# Side-chain swaps in a nanobody against a HigA antidote protein

The target was a HigA-family addiction module antidote protein from Desulfobulbales: MGAMHNPPHPGEIIKEDVLEAEGISVTEASRQLGVSRVTLSRLLNGKSGISVDMALRLSQWLGTTPELWLRMQDSCDLWQAGKTKRPKVKPLQSRETTSSPS

The starting nanobody, numbered sequentially along its chain like the target, was: EVQLVESGGGLVQAGGSLRLFCAASGFTNDKGLMAWLRQAPGKRREWVALITSRGYANYADSVKDRFTISRDNAKNTVSLQMNSLKPEDTAIYFCARIRASPGDLWGQGTQVTVSS

A model of the two together, with the target as the first chain:
């Protein structure tokens, strides 16, 4: 319902809108974030998602909240997972708990 | 010199709409994360919406489906359409360019007051 259509991986956003936009190399960004270059490169290339630790680091680095990055990750995951069919699941007590907590 | 100037704030009744504008100057047309944040009296600043240079937007749960962020890179502007406003939306709204160093660039803010 609230999922973004074809949302980019958060690593793509960081690569394009932070690193490329500011002319920061992967090596320099990893040094500033305090992570290994390999860890950051995997994120930027979409080979890993944003962990809670990385979201906390990014929020300090960029002045955002960590929830922003985690929500982007979730949006990307939900969009990609939505391409795959799933067995039908019945609601738990279909009336008593209109229970979409999100 | 790089500047962000917000406008479009004001007093509006609950259920009404406002459109905020953010004009950027002093930097060339380039990529970057742009955001709207807000701060109500006595509360921490909270993010409201973010938009990438390619136009992908993300929203706080409290404003999802009511607010729409958009950007016009040719005009160096970002806007926030706010519909179905609630008294809880009362705050100073800030436009921001999210940057790694030397940190974020912020405007001075524009007041939005929603009366019930």
């Amino acid at each position: 319902m609230g999922a973004m259509h074809n949302p980019p991986h958060p690593g793509e956003i960081i690569k394009e809108d932070v690193l490329e936009a500011e002319g920061i190399s992967v090596t320099e960004a990893s040094r500033q974030l305090g992570v290994s270059r390999v860890t950051l490169s995997r994120l930027l290339n979409g080979k890993s998602g944003i962990s809670v630790d990385m979201a906390l680091r990014l929020s300090q680095w960029l002045g955002t909240t960590p929830e922003l990055w985690l929500r982007m990750q979730d949006s990307c995951d939900l969009w990609q997972a939505g391409k795959t069919k799933r067995p039908k699941v019945k609601p738990l007590q279909s009336r008593e708990t209109t229970s979409s907590p999100s | 010199e790089v500047q962000l100037v917000e406008s479009g704030g004001g007093l509006v009744q609950a259920g009404g709409s406002l459109r905020l504008f953010c004009a950027a100057s002093g930097f060339t047309n380039d990529k970057g994360l742009m955001a709207w944040l807000r701060q109500a009296p006595g509360k921490r600043r909270e993010w409201v919406a973010l938009i990438t240079s390619r136009g992908y937007a993300n929203y706080a749960d409290s404003v999802k489906d009511r607010f729409t962020i958009s950007r016009d890179n040719a005009k160096n502007t970002v806007s926030l359409q706010m519909n179905s406003l609630k008294p809880e939306d009362t705050a100073i709204y800030f436009c921001a360019r999210i940057r790694a160093s030397p940190g974020d660039l912020w405007g001075q803010g524009t007041q939005v007051t929603v009366s019930s």

All structures and effects came from computation rather than measurement, with each variant judged by comparing its predicted interface against that of the best design so far, the baseline.

## A100L

Swapping A100 in CDR3 for leucine was predicted to weaken binding. The alanine had rested against the target's W61 while its backbone hydrogen-bonded to E22. Leucine kept W61 and reached V18, E22 and I24, but the hydrogen bond disappeared. The extra bulk probably held the loop away from E22, a cost that more hydrophobic contact did not repay.

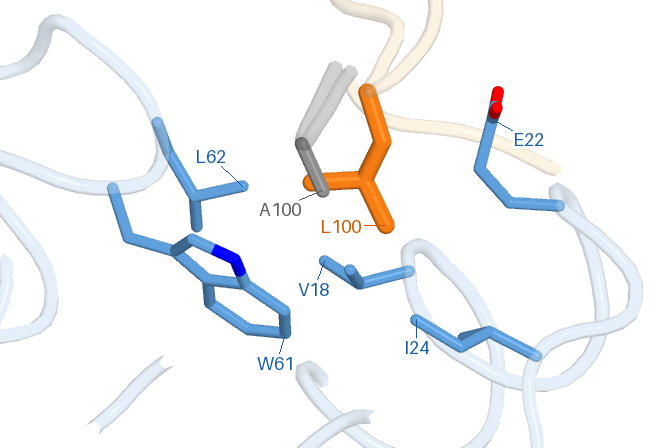
A100L near target residues V18, E22, I24 and W61, with the old side chain gray, the new one orange and the target's residues blue. The close-ups each come from a single predicted structure, whose polar contacts are dashed; the text goes by what most predictions agree on, which may be fewer bonds.

## L33I and I98V

The paired swaps L33I in CDR1 and I98V in CDR3 were predicted to be harmless, though no improvement, and were not kept. I33 still lay against the target's D17 and W69 and added I13, while the shorter V98 still met L62. Both changes preserved aliphatic character, which probably explains why the pair was tolerated.

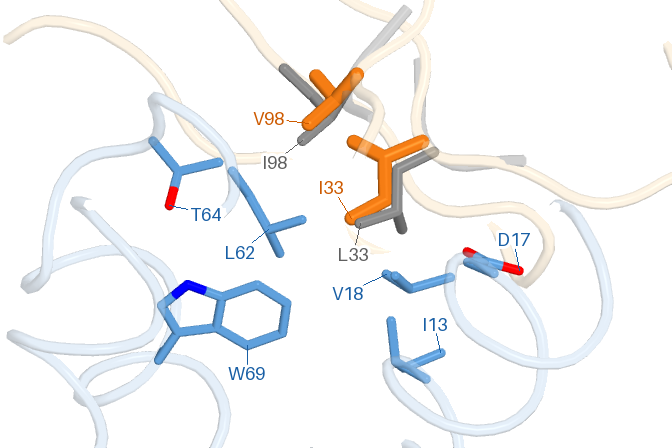
L33I and I98V with target residues I13, D17, L62 and W69.

## S53N and A100R

With S53N in CDR2 and A100R in CDR3, predicted binding was weaker. S53 had held the target's D17 through both backbone and side chain, whereas asparagine kept only the backbone bond. R100 touched I24 and W61 but, like leucine, lost the backbone bond to E22. New links from the binder's R97 to E22 and S101 to W61 did not compensate. Either swap could have been responsible.

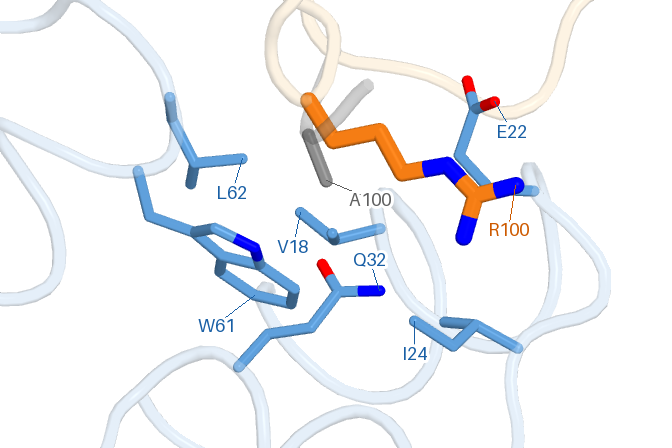
A100R with target residues E22, I24 and W61.

## D104S

The D104S variant, altered in CDR3, was predicted to bind more tightly and became the baseline. Aspartate had only grazed the target's L62 and G63, but serine hydrogen-bonded to the L62 backbone. A hydroxyl can donate to a carbonyl, which a charged carboxylate cannot, so it plausibly suited this spot better. The binder's S101 also gained a backbone bond to E22, although L33 lost contact with D17 and R54 lost its salt bridge to E12.

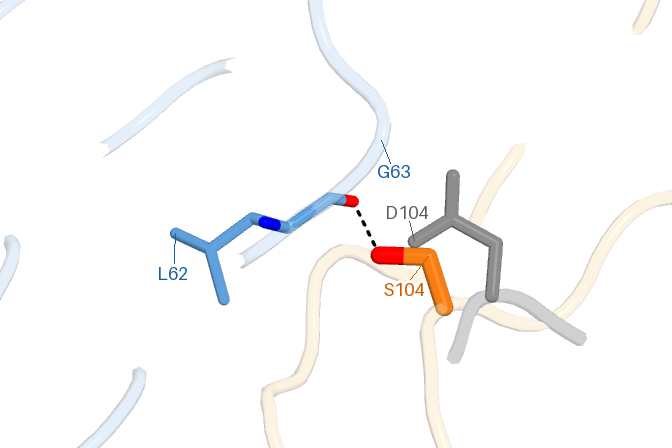
D104S beside target residues L62 and G63.

## R99Y

Tyrosine in place of R99 in CDR3 was predicted to be harmful. Both side chains lay against the target's E22, and the small gains and losses elsewhere offered no clear explanation. One possibility is that a positive charge beside this glutamate helped even without a salt bridge.

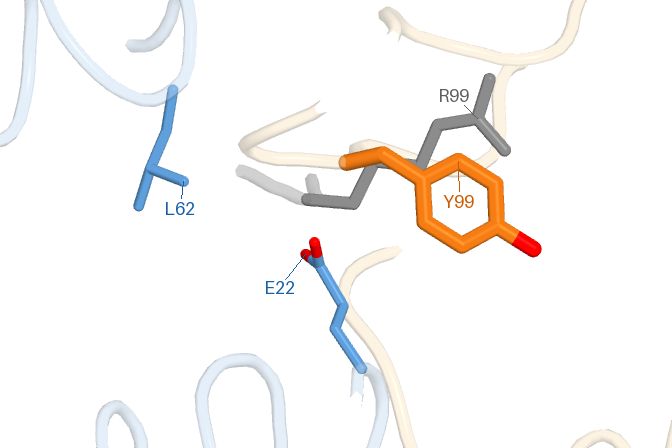
R99Y with target residues E22 and L62.

## Y56M

Predicted binding weakened when Y56 in CDR2 became methionine. The tyrosine had spread across M4, P7 and P8 near the target's N-terminus, while methionine retained only P8. Aromatic rings stack well against prolines, and a narrow, flexible chain apparently could not cover the same surface.

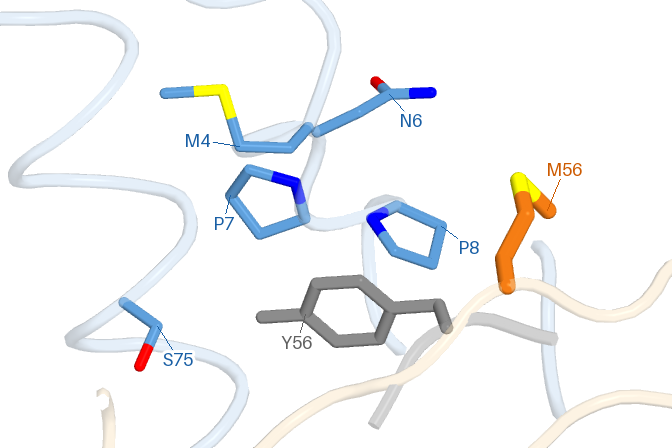
Y56M with target residues M4, P7 and P8.

## R54Q

R54Q, also in CDR2, gave a variant predicted to bind more weakly. Arginine had formed a salt bridge with the target's E16, which the shorter, neutral glutamine scarcely reached. The binder's L33 recovered its contact with D17, but that seemingly counted for less than a positive charge facing this acidic helix.

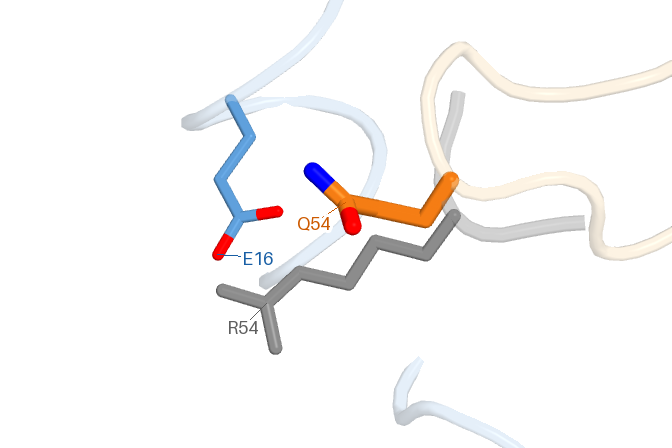
R54Q beside target residue E16.

## N58Y

The CDR2 swap N58Y was predicted to be helpful and joined D104S in the baseline. Asparagine had touched the target's M72 and hydrogen-bonded to S75. Tyrosine gave up that bond but reached M4 and I13 as well as M72, probably burying more hydrophobic surface. The binder's R54 regained its salt bridge to E12 and L33 returned to D17, while Y56 slipped off P7.

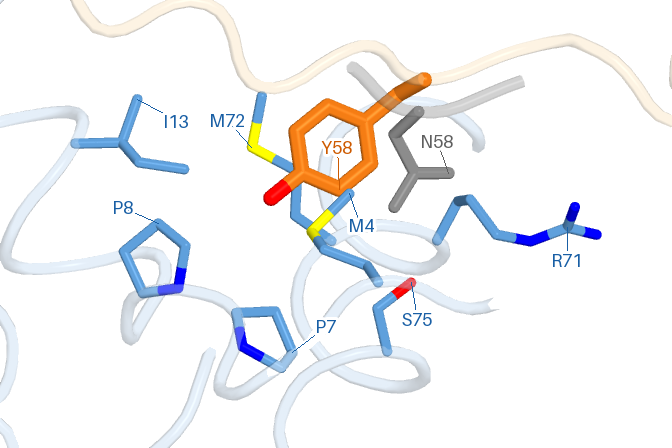
N58Y with target residues M4, I13, M72 and S75.

## D30T

Replacing D30 in CDR1 with threonine left predicted binding essentially unchanged, so the baseline stood. Neither residue made a lasting contact with the target, which probably explains the indifference. Elsewhere, the binder's W47 picked up E67 and Y58 picked up S75, without evident benefit.

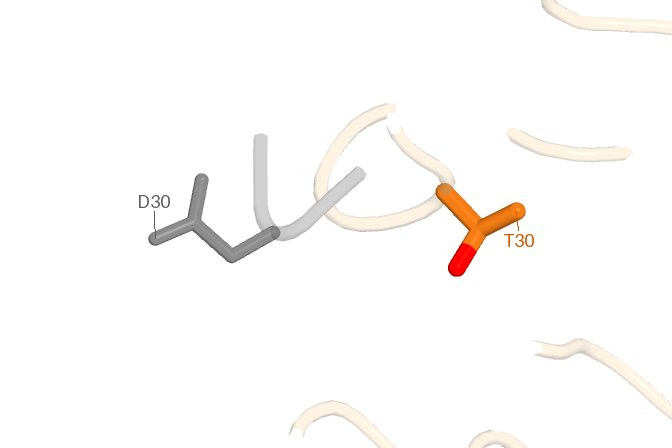
D30T, with the old binder laid onto the new pose and no target residue close enough to be drawn.

## Y58S

Cutting Y58 in CDR2 back to serine was predicted to be harmful. The ring's contacts with the target's M4, I13 and M72 vanished, and serine found no stable partner. The binder's L33 gained I13 and Y56 regained P7, but these seemed a poor substitute for a side chain at 58 that engaged the target.

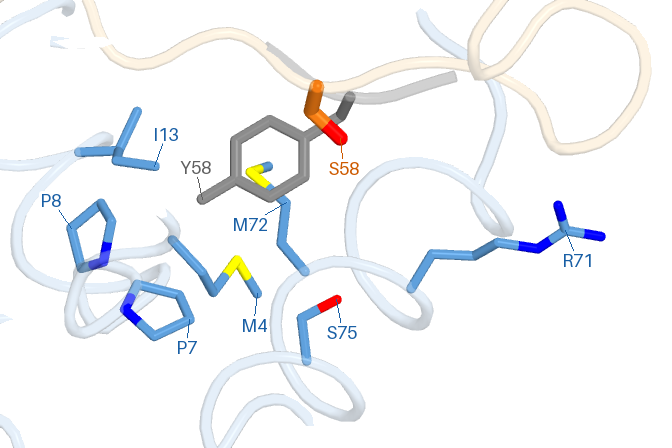
Y58S with target residues M4, I13 and M72.

## Y58D and S104N

A variant combining Y58D in CDR2 with S104N in CDR3 was predicted to bind more tightly, and both swaps were carried forward. D58 left the hydrophobic patch to lie against the target's L68 and form a salt bridge with R71, which lost its pairing with the binder's D61. N104 gave up serine's hydrogen bond and only brushed L62.

CDR1 gained contacts, with K31 meeting the target's A21, L33 meeting W69 and the G32 backbone bonding to D17, while the framework's W47 lost L68 and L50 lost M72. The new salt bridge is an appealing explanation, but neither swap was tested alone.

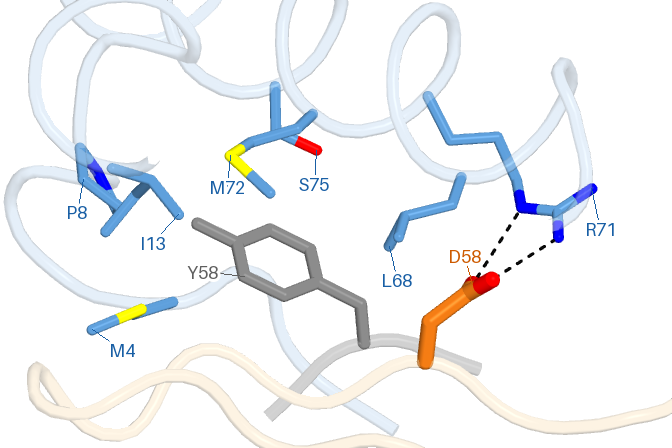
Y58D with target residues M4, I13, L68, R71 and M72.

## D58E

Lengthening D58 in CDR2 to glutamate weakened predicted binding. E58 touched the target's R71 and M72 and hydrogen-bonded to S75, but it made no salt bridge, and R71 paired with the binder's D61 again. The G32 bond to D17 and the L33 contact with W69 were also lost. Since the charge was the same, aspartate's advantage probably lay in where its shorter chain placed the carboxylate.

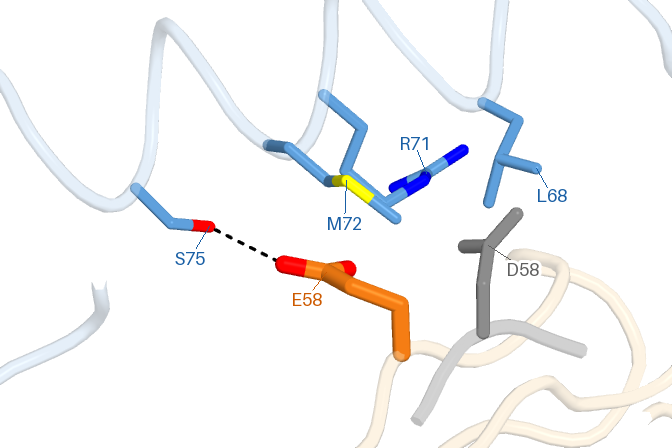
D58E with target residues L68, R71, M72 and S75.

## T52Y and D58S

Predicted binding was far weaker with the CDR2 swaps T52Y and D58S. T52 had simply rested against the target's I13, whereas tyrosine spread over P8, I13, E16 and D17 and hydrogen-bonded to E12 and E16. S58 bonded to the L68 backbone and touched M72, but the R71 salt bridge was gone. In CDR1, K31 left A21 and G32 released D17.

The large ring may have crowded its neighbours out of position, though its effect could not be separated from the loss of D58. A longer list of contacts at one residue was no guarantee of a better interface.

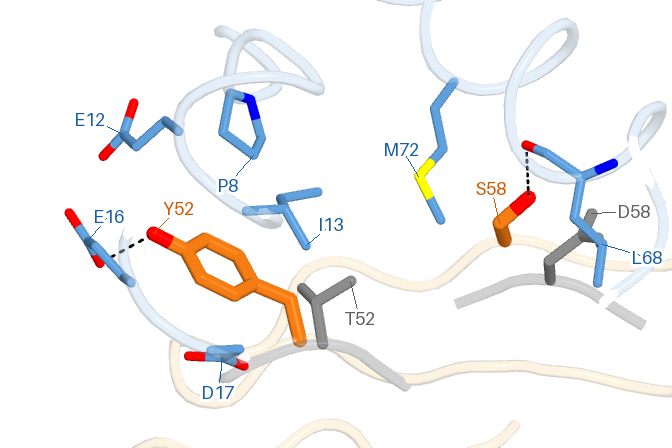
T52Y and D58S with target residues P8, E12, I13, E16, D17, L68 and M72.

## Y56V

With valine replacing Y56 in CDR2, the nanobody was predicted to bind more weakly. Valine still touched the target's M4, P8 and M72 but could not reproduce the tyrosine's hydrogen bond to the M72 backbone. Further away, the binder's A100 and S101 lost their backbone bonds to E22. Together with Y56M, this suggested that hydrophobicity alone was not enough here.

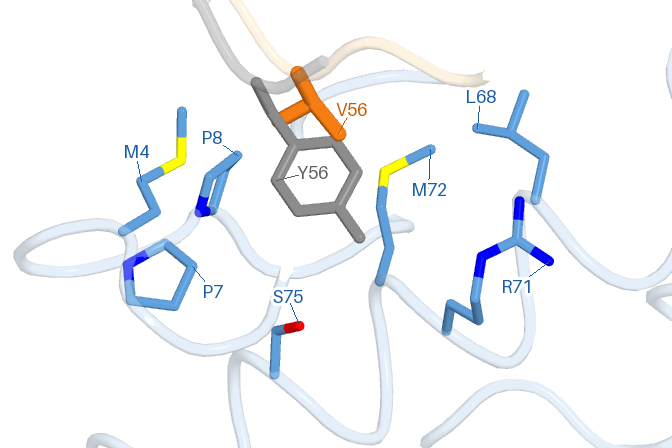
Y56V with target residues M4, P8 and M72.

## I98A

Trimming I98 in CDR3 to alanine was predicted to be harmful. Isoleucine had sat against the target's L62, which alanine hardly reached. The binder's A100 and S101 lost their backbone bonds to E22, and salt bridges from R97 and R99 to that glutamate did not make up the difference. As valine had been tolerated alongside L33I, the loop probably needed enough aliphatic bulk here to stay seated.

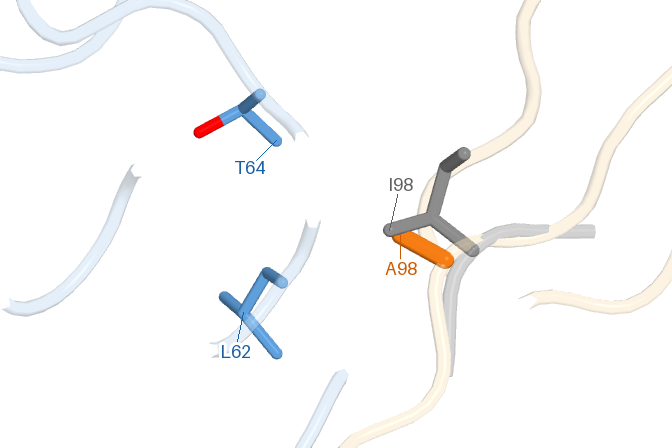
I98A with target residues L62 and T64.

## R54K and S101R

R54K in CDR2 together with S101R in CDR3 made no appreciable difference to predicted binding, and neither was kept. Lysine reproduced arginine's contacts with the target's E12 and I13 and its salt bridges to E12 and E16, suggesting that either long, positive side chain could serve. R101 kept the backbone bond to E22 and added further contact with it, and the binder's K31 gained a salt bridge to E16, all without net gain.

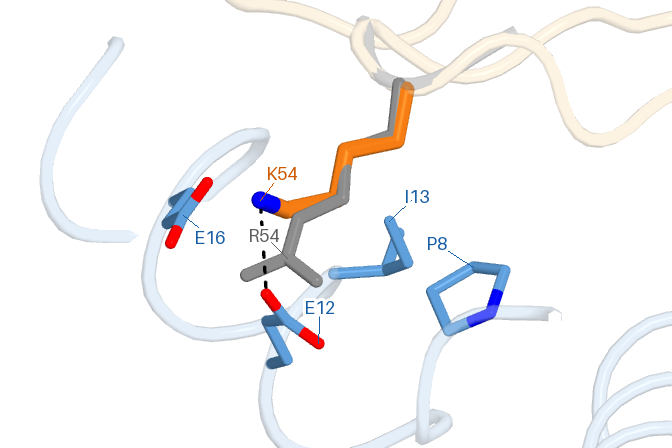
R54K with target residues E12, I13 and E16.

## L50W

Enlarging L50 in CDR2 to tryptophan made predicted binding weaker. The indole kept leucine's contact with the target's L68 and added T64, but CDR1 suffered: K31 lost A21, and both G32 and L33 lost D17. The ring probably acted as a wedge, at a cost that new hydrogen bonds from the binder's Y59 and N104 did not cover.

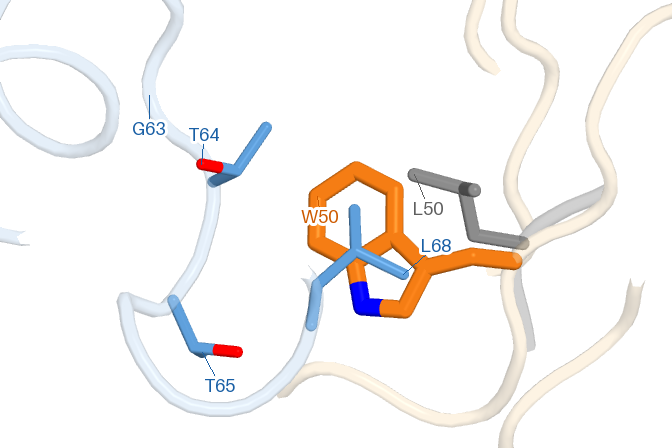
L50W with target residues T64 and L68.

## K31I and D58Y

The variant carrying K31I in CDR1 and D58Y in CDR2 was predicted to bind more weakly. K31 had formed a salt bridge with the target's E20 and touched A21, whereas isoleucine held on to nothing. Y58 returned to M4, I13 and M72, giving up the R71 salt bridge. The nanobody shifted on the target, and G32 lost its bond to D17. Tyrosine had earlier improved on asparagine at 58, but here it displaced aspartate, and the two swaps' effects could not be told apart.

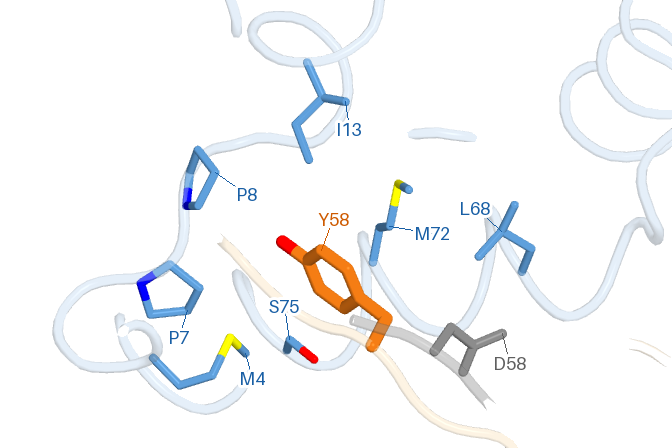
D58Y with target residues M4, I13, L68 and M72.

## S101F

Phenylalanine in place of S101 in CDR3 was predicted to be harmless but brought no gain, and the baseline stayed. Both residues hydrogen-bonded to the target's E22 through their backbone, and the ring added no contact. That probably explains why side-chain identity mattered so little.

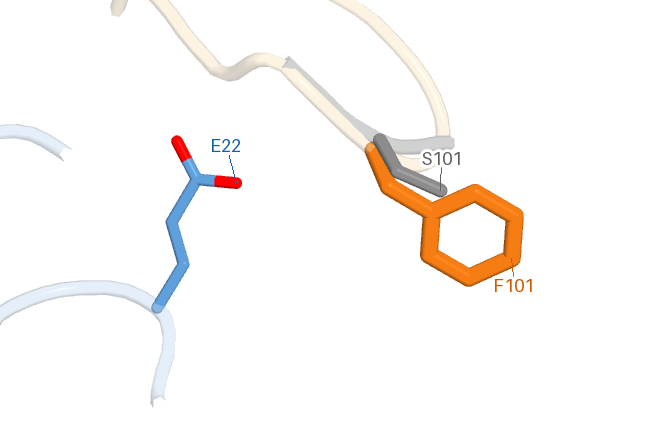
S101F beside target residue E22.

## What the predictions favor for this target

The best design was the Y58D and S104N variant, which differed from the start by N58D and D104N. It was predicted to bind far more tightly than the starting nanobody, with a confidently modelled interface.

Its sequence was: EVQLVESGGGLVQAGGSLRLFCAASGFTNDKGLMAWLRQAPGKRREWVALITSRGYADYADSVKDRFTISRDNAKNTVSLQMNSLKPEDTAIYFCARIRASPGNLWGQGTQVTVSS

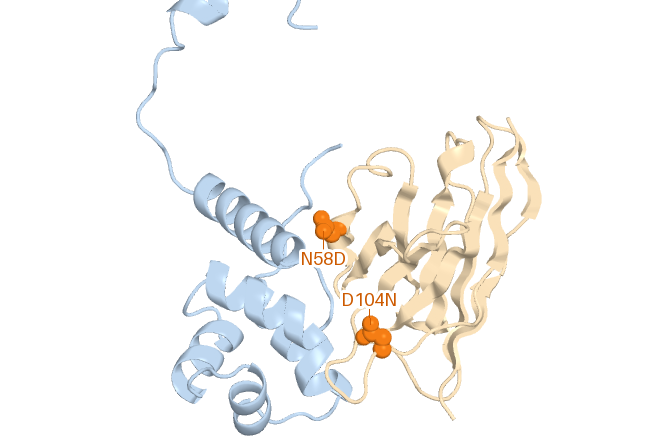
The final complex, with the target pale blue, the binder pale orange and the side chains that differ from the start as orange spheres.

Along the target's acidic helix, the predictions favored a long, positive side chain at binder position 54, facing E12 and E16. The best design also kept K31 against E20, and G32 and S53 hydrogen-bonded to D17, although these positions were not tested singly. Tyrosine was preferred at 56, covering the target's M4, P8 and M72 and bonding to the M72 backbone. Position 58 could use either a ring against M4, I13 and M72 or, as in the best design, an aspartate paired with R71.

In CDR3, the predictions favored a branched aliphatic residue at 98 against the target's L62, arginine over tyrosine at 99, and a small residue at 100 that let the backbone reach E22. Serine was preferred to aspartate at 104, and the best design also carried a neutral, polar residue there. Binder positions 30 and 101 appeared permissive.

The changes to avoid, on these predictions, were extra bulk at 50, 100 and possibly 52, loss of the charge at 54 or the ring at 56, alanine at 98, and serine or glutamate at 58. Added contacts often failed to help when they came at the expense of the backbone hydrogen bonds to the target's D17 and E22.